# An antibody Fv against a thioesterase domain-containing protein

Target, a thioesterase domain-containing protein: MSEPLSEPGPLNQVAQDLGISRTSWGGGKASYALTVTKSHCNKGGVAFGGIHTVLLDMALGGSLVSTLTKSQWCATTSLTTSFISPAYVDETITAYGEVVKRGRNVAHLKGEIRTESGRVVATATGTWAIWEHKPASMG

Starting Fv, heavy and light chains: VH: QVQLLQSGAELVRPGSSVKISCKASGYTFTDRQFHWVKQRPGQGLEWIGQIDTGRGTTHYNGNFRDKATLTADKSSSTAYMHLSSLTSEDSAVYFCARGKNNSPDLRYWGQGTLVTVSA VL: DIQMTQSPASLSVSVGETVTITCRASENLFGVLIWYQQKQGKSPQLLVYAATNLKDGVPSRFSGSGSGTQYSLKINSLQSEDFGSYYCQHFVGLKGTFGAGTKLEIK

The site ran from the target's S6–L11 loop, past a helix at Q16–L18, onto strands bearing S21–G26, A33, T35, T92, Y96 and R114, with E116 in a loop nearby. The heavy chain met mainly the N-terminal stretch, and the light chain mainly the strands. Residues are numbered sequentially along each chain, not by an antibody scheme. All structures and binding outcomes were computed, and none was measured in the laboratory.

## 1. Heavy S103Q

Heavy S103, in CDR-H3, hydrogen-bonded to target R22. The S103Q mutant came out about level with the starting design in the prediction. Glutamine packed against target P8 and R22, and heavy R32 gained a hydrogen bond to the target's I20 backbone. These contacts may have offset the lost bond, but the substitution was not kept.

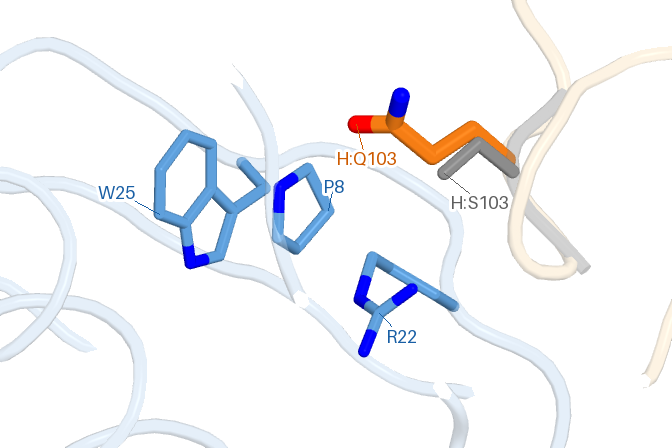
Heavy S103Q beside target P8, R22 and W25, with the old side chain gray, the new one orange and target residues blue. Throughout, dashed lines are the polar contacts of just the one model drawn; the text follows the consensus of the predictions, so the two can differ.

## 2. Light G93P

Light G93, in CDR-L3, only grazed target T92, T94 and E116. With G93P, the mutant came out far behind in the prediction, and no reliable complex emerged. Glycine permits backbone angles that proline's ring forbids, so the substitution may have distorted the loop that presented light L94 to the target.

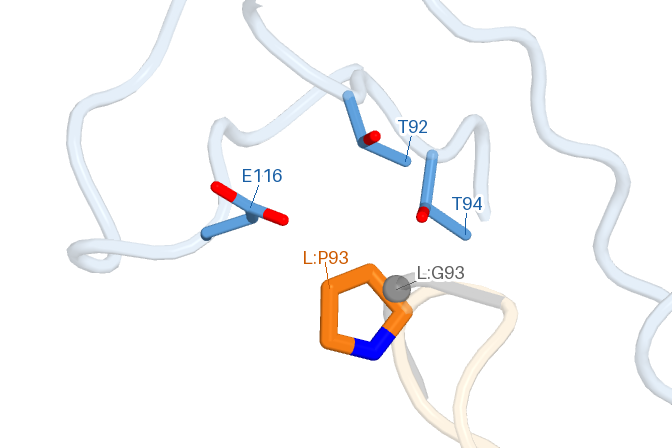
Light G93P with target T92, T94 and E116.

## 3. Heavy R32H and N101M

Heavy R32, in CDR-H1, hydrogen-bonded to target Q16. Heavy N101, in CDR-H3, bonded to the target's P8 backbone and packed against G9 and P10. Together, R32H and N101M came out roughly even with the starting design in the prediction, and neither was kept.

Histidine found no stable partner, and heavy R55 lost its bond to the target's D17 backbone. Methionine gave up the P8 bond but retained the packing and a main-chain bond to target R22. The lost bonds seemed dispensable, at least in this combination.

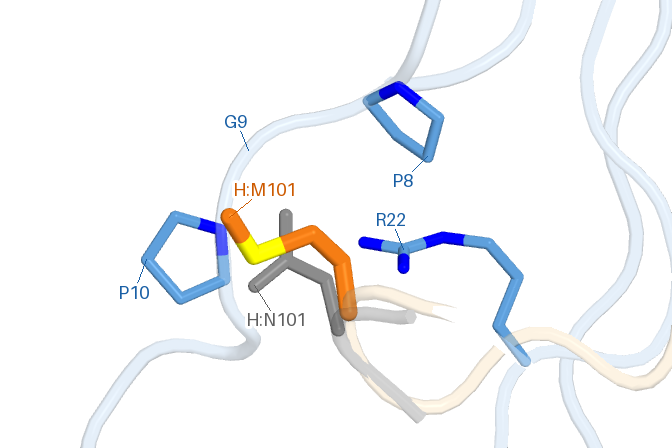
Heavy N101M with target P8, G9, P10 and R22.

## 4. Heavy S103R and light V32Y

S103R replaced the heavy-chain serine bonded to target R22, while V32Y replaced a CDR-L1 valine resting on target T23 and S24. The prediction put this mutant far behind, without a dependable binding pose. Arginine could have been repelled by target R22, and tyrosine could have crowded the strand, but the pairing left the cause unresolved.

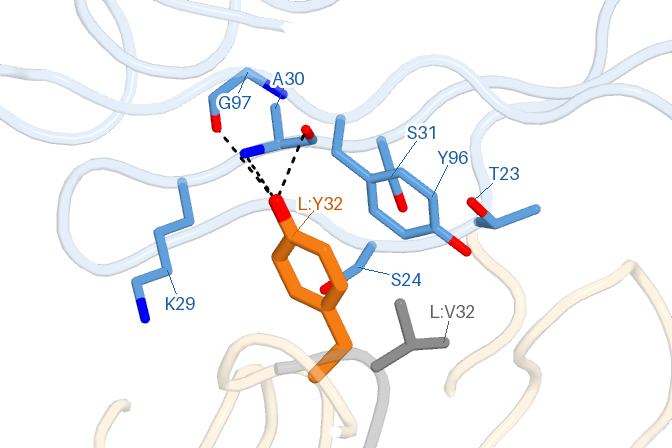
Light V32Y with target T23, S24, K29, S31 and Y96.

## 5. Heavy S103R and light G93D

Heavy S103R, at the contact with target R22, was next paired with light G93D, where glycine lay close to target T92, T94 and E116. This mutant also came out far behind in the prediction and could not be placed with confidence. Aspartate may have strained the loop or repelled target E116. S103R, shared with the previous mutant, was equally suspect.

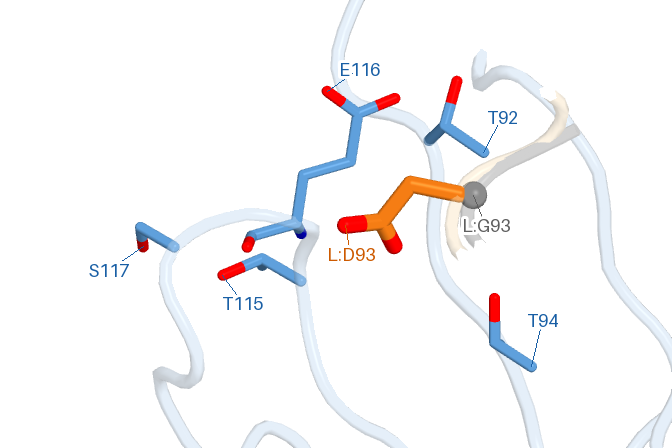
Light G93D, laid onto the earlier design's pose, with target T92, T94 and E116.

## 6. Light D56G

Light D56, in CDR-L2, hydrogen-bonded to target S6. The D56G mutant came out neither ahead nor behind in the prediction, so the starting design stayed. Glycine made no lasting contact. The bond probably contributed little, as is common where water competes for polar groups at an interface's edge.

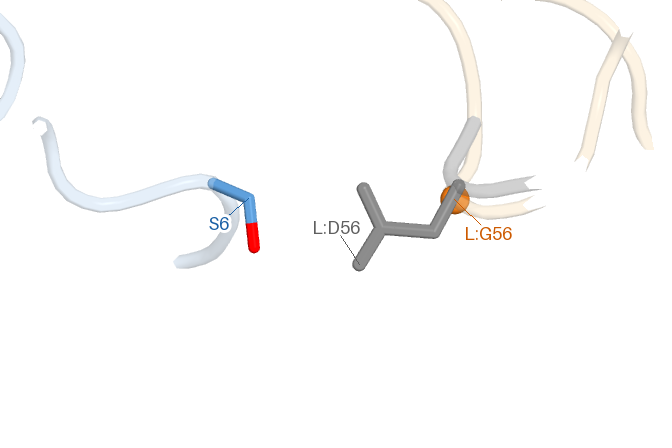
Light D56G with target S6.

## 7. Heavy S103E

S103E alone replaced the heavy-chain serine that bonded to target R22. In the prediction the mutant fell far behind, with no trustworthy pose. Glutamate might seem a natural partner for arginine, yet the similarly sized glutamine had fared much better. Charge was therefore a likelier problem than bulk, perhaps because a charged group is costly to strip of water.

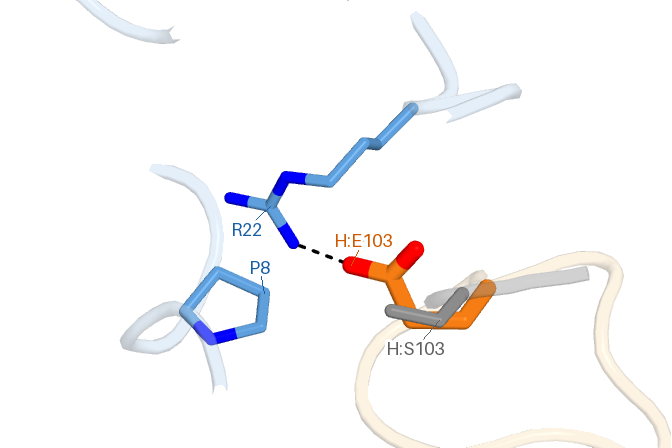
Heavy S103E with target P8 and R22.

## 8. Heavy F29S and light V92R

Heavy F29, in CDR-H1, had no consistent target contact, and light V92, in CDR-L3, only brushed target Y96. The mutant combining F29S and V92R came out ahead in the prediction and became the best design so far.

Light R92 hydrogen-bonded to the backbone of target E116, plausibly helped by its long reach and the acidic neighborhood. Heavy S29 remained out of contact, but nearby heavy R32 gained packing on target G19 and a bond to the I20 backbone. Either substitution could have contributed, and both were carried forward.

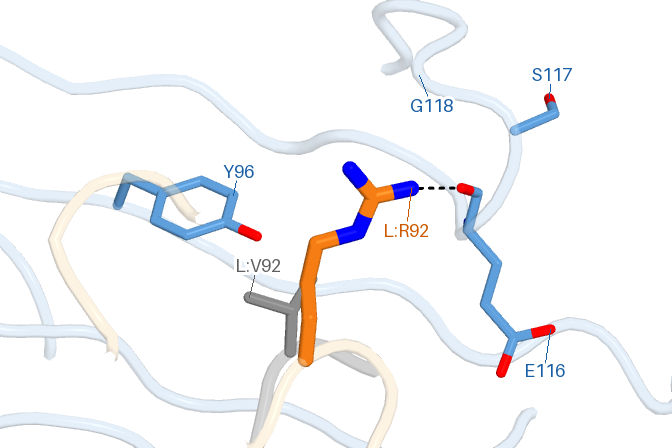
Light V92R with target Y96, E116, S117 and G118.

## 9. Light F91L and L94A

In CDR-L3, light F91 packed against target T23, and light L94 against target A33, L34 and T92. F91L with L94A came out far behind the best design so far in the prediction, leaving the pose uncertain. Both substitutions shrank hydrophobic side chains and probably loosened the fit against the strands, though their separate costs were unknown.

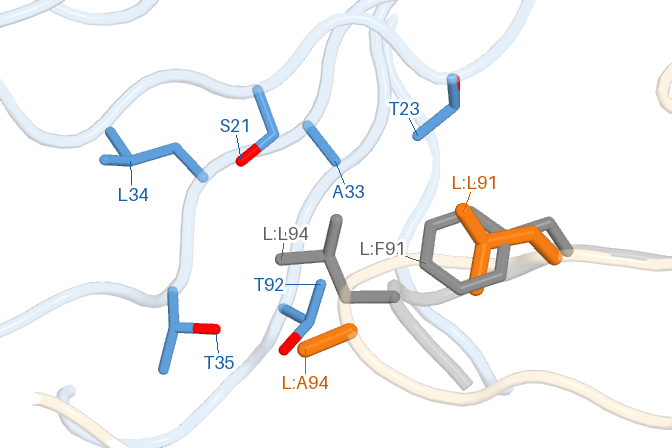
Light L94A and F91L with target T23, A33, L34 and T92.

## 10. Light G93P

G93P was tried again, now beside light R92, at the glycine skimming target T92, T94 and E116. Once more the mutant came out far behind in the prediction, with no credible pose. The repeat supported the inference that this loop could not accommodate proline's rigid backbone.

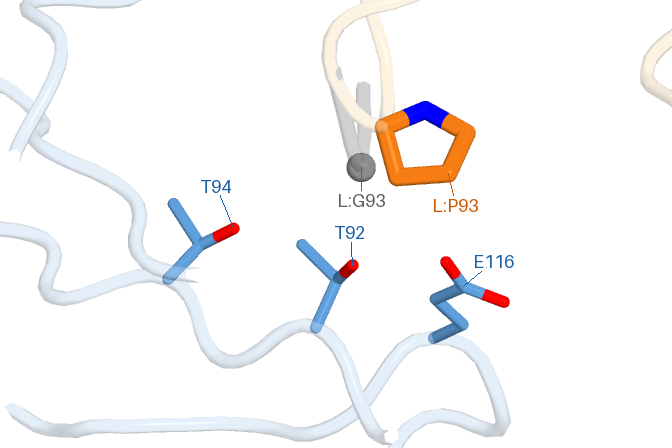
Light G93P with target T92, T94 and E116.

## 11. Heavy R32L and light F30L

Heavy R32 now bonded to target Q16, S21 and the I20 backbone and packed on G19. Light F30, in CDR-L1, lay against target Y96 and R114. R32L with F30L left the mutant far behind in the prediction.

Heavy L32 made no steady contact, light L30 kept only target Y96, and heavy S103 lost its bond to target R22. Aromatic rings pack well against arginine, so losing the contact with target R114 may have mattered. The earlier tolerance of R32H also pointed toward F30L, though heavy R32 had since gained contacts.

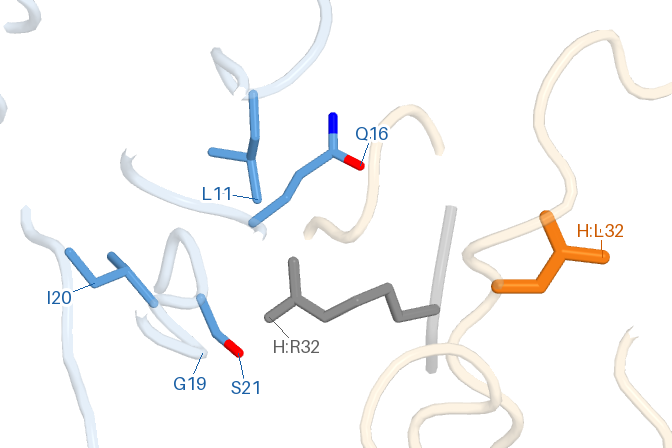
Heavy R32L with target Q16, G19, I20 and S21.

## 12. Light V32K

Light V32 sat in loose contact with target T23, S24 and S31. The single substitution V32K came out far behind in the prediction, and the mutant had no well-defined pose. Lysine probably forced a long, charged side chain into a space lined by small neutral residues.

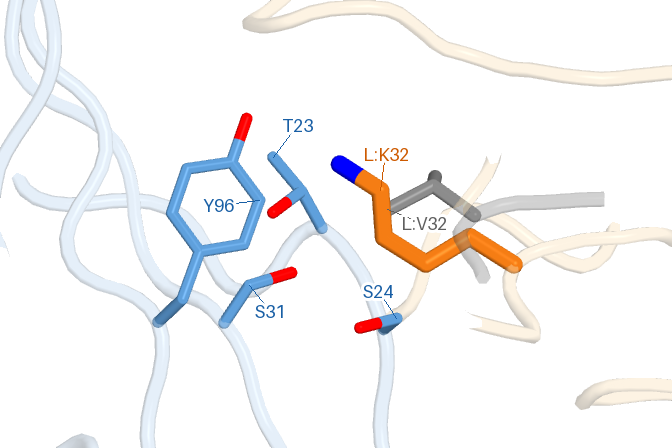
Light V32K with target T23, S24, S31 and Y96.

## 13. Light E27H and V32H

In CDR-L1, light E27 had marginal contact with target E116, as light V32 did with target T23, S24 and S31. The mutant carrying E27H and V32H came out behind in the prediction, though less severely than V32K.

Light H27 made no stable contact. Light H32 bonded to target S24 and packed against K29, A30, S31 and Y96, and other residues gained packing on target S24 and G26. Meanwhile, heavy R32 and R55 lost contacts around target L18–I20. The larger ring may have shifted the Fv, but the contacts did not clearly explain the result.

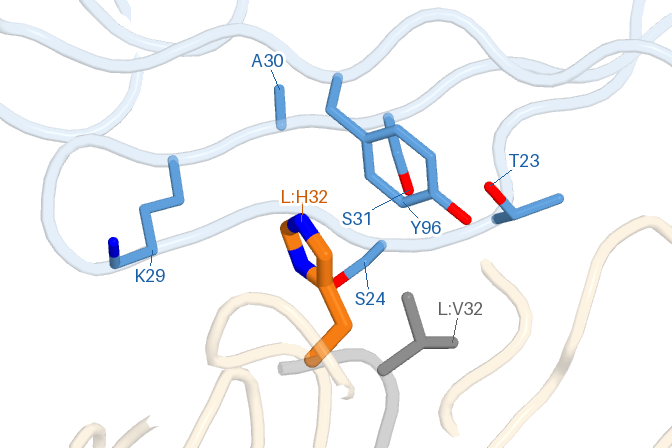
Light V32H with target S24, K29, A30, S31 and Y96.

## 14. Heavy K100Y

Heavy K100, in CDR-H3, packed against target E7 and formed a salt bridge with it. The K100Y mutant came out ahead in the prediction and took over as the best design so far.

Tyrosine kept the packing without the salt bridge. Light A50 and R92 gained packing on target G26 and E116, respectively, while heavy R32 and R55 lost contacts around target L18–I20. A broad ring may have seated the loop better than flexible lysine, with heavy R107 still available to balance target E7. Those same losses had accompanied the previous mutant, so they were probably not decisive there.

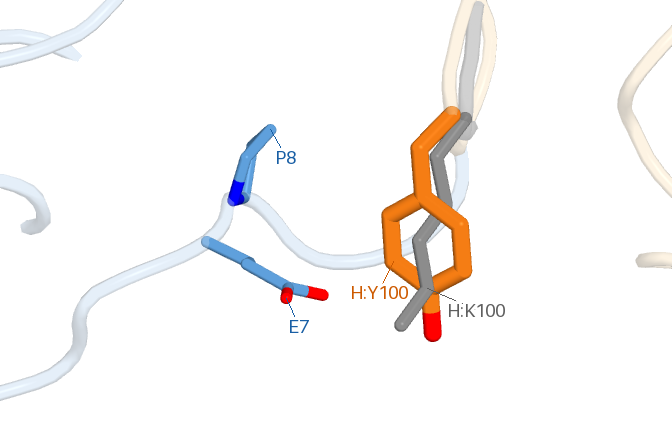
Heavy K100Y with target E7 and P8.

## 15. Light Y49F and N53V

Light Y49, a framework residue, bonded to the target's S6 backbone and packed against W25. Light N53, in CDR-L2, packed on target G26 and bonded to the G27 backbone. Y49F with N53V came out ahead in the prediction, and both entered the best design so far.

The hydrogen bonds disappeared, while light F49 stayed against target W25 and light V53 against G26. A tryptophan and a glycine offer a largely nonpolar surface, which may have suited the less polar pair. Neither substitution was tested alone.

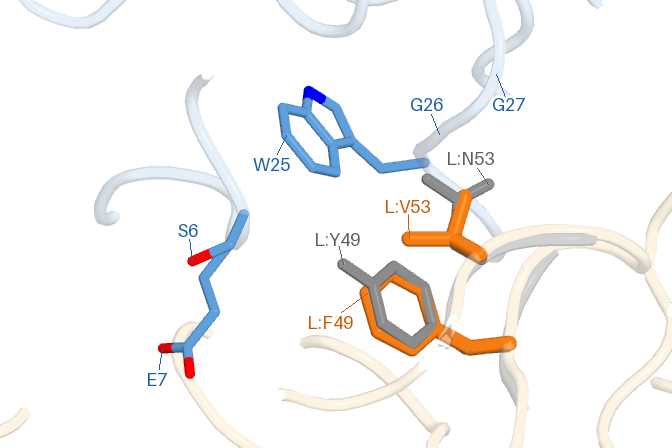
Light N53V and Y49F with target S6, W25, G26 and G27.

## 16. Heavy R55H and S103D

Heavy R55, in CDR-H2, bonded to the target's D17 backbone and packed on G19. Heavy S103 by now barely reached target P8 and R22. R55H with S103D came out far behind in the prediction and was dropped.

Histidine bonded to the backbones of target Q16 and G19, and aspartate formed a salt bridge with target R22. However, heavy N102 lost its packing on target S21 and its bonds to the R22 backbone. The salt bridge may have pulled CDR-H3 off the strand. This fitted the poor showing of every mutant charged at heavy 103, although R55H could have shared the blame.

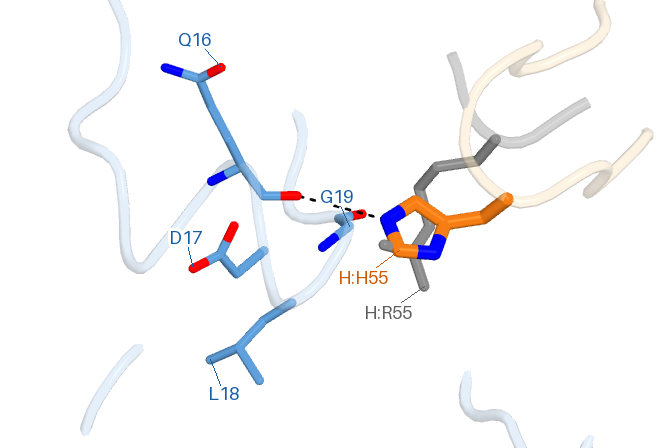
Heavy R55H with target Q16, D17, L18 and G19.

## What the target wants from a binder

The best design overall was mutant 15, carrying heavy F29S and K100Y with light Y49F, N53V and V92R. It came out far ahead of the start in the prediction, with a confidently modelled interface.

Final sequences: VH: QVQLLQSGAELVRPGSSVKISCKASGYTSTDRQFHWVKQRPGQGLEWIGQIDTGRGTTHYNGNFRDKATLTADKSSSTAYMHLSSLTSEDSAVYFCARGYNNSPDLRYWGQGTLVTVSA VL: DIQMTQSPASLSVSVGETVTITCRASENLFGVLIWYQQKQGKSPQLLVFAATVLKDGVPSRFSGSGSGTQYSLKINSLQSEDFGSYYCQHFRGLKGTFGAGTKLEIK

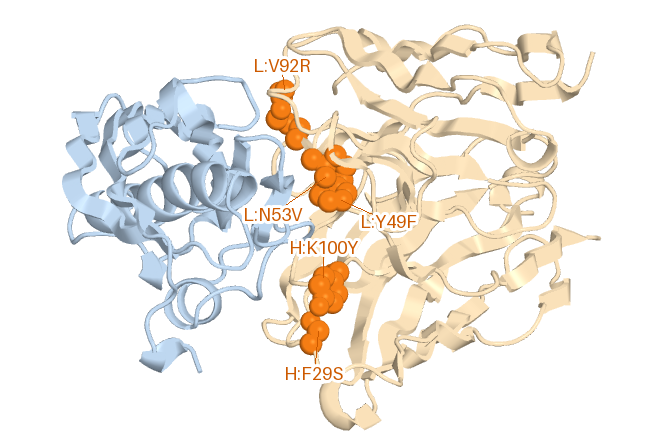
The final complex, with the target pale blue, the binder pale orange and side chains that differ from the start as orange spheres.

The predictions favored a CDR-H3 held against the target's N-terminal loop and adjoining strand. Heavy N101 and N102 bonded to target R22, while heavy Y100 packed on target E7 and heavy R107 supplied the opposing charge. Heavy 103 did best with a neutral polar side chain.

On the light chain, the favored designs placed aromatic F30 against target Y96 and R114, nonpolar F49 and V53 over target W25 and G26, and a long arginine at 92 toward target E116. They also retained the hydrophobic bulk of light F91 and L94. These preferences came from paired substitutions, so individual contributions remained uncertain.

The predictions argued against charge at heavy 103, replacing glycine at light 93, and large or charged side chains at light 32. Close, largely nonpolar packing with intact backbone bonds appeared to count for more than additional side-chain hydrogen bonds or salt bridges.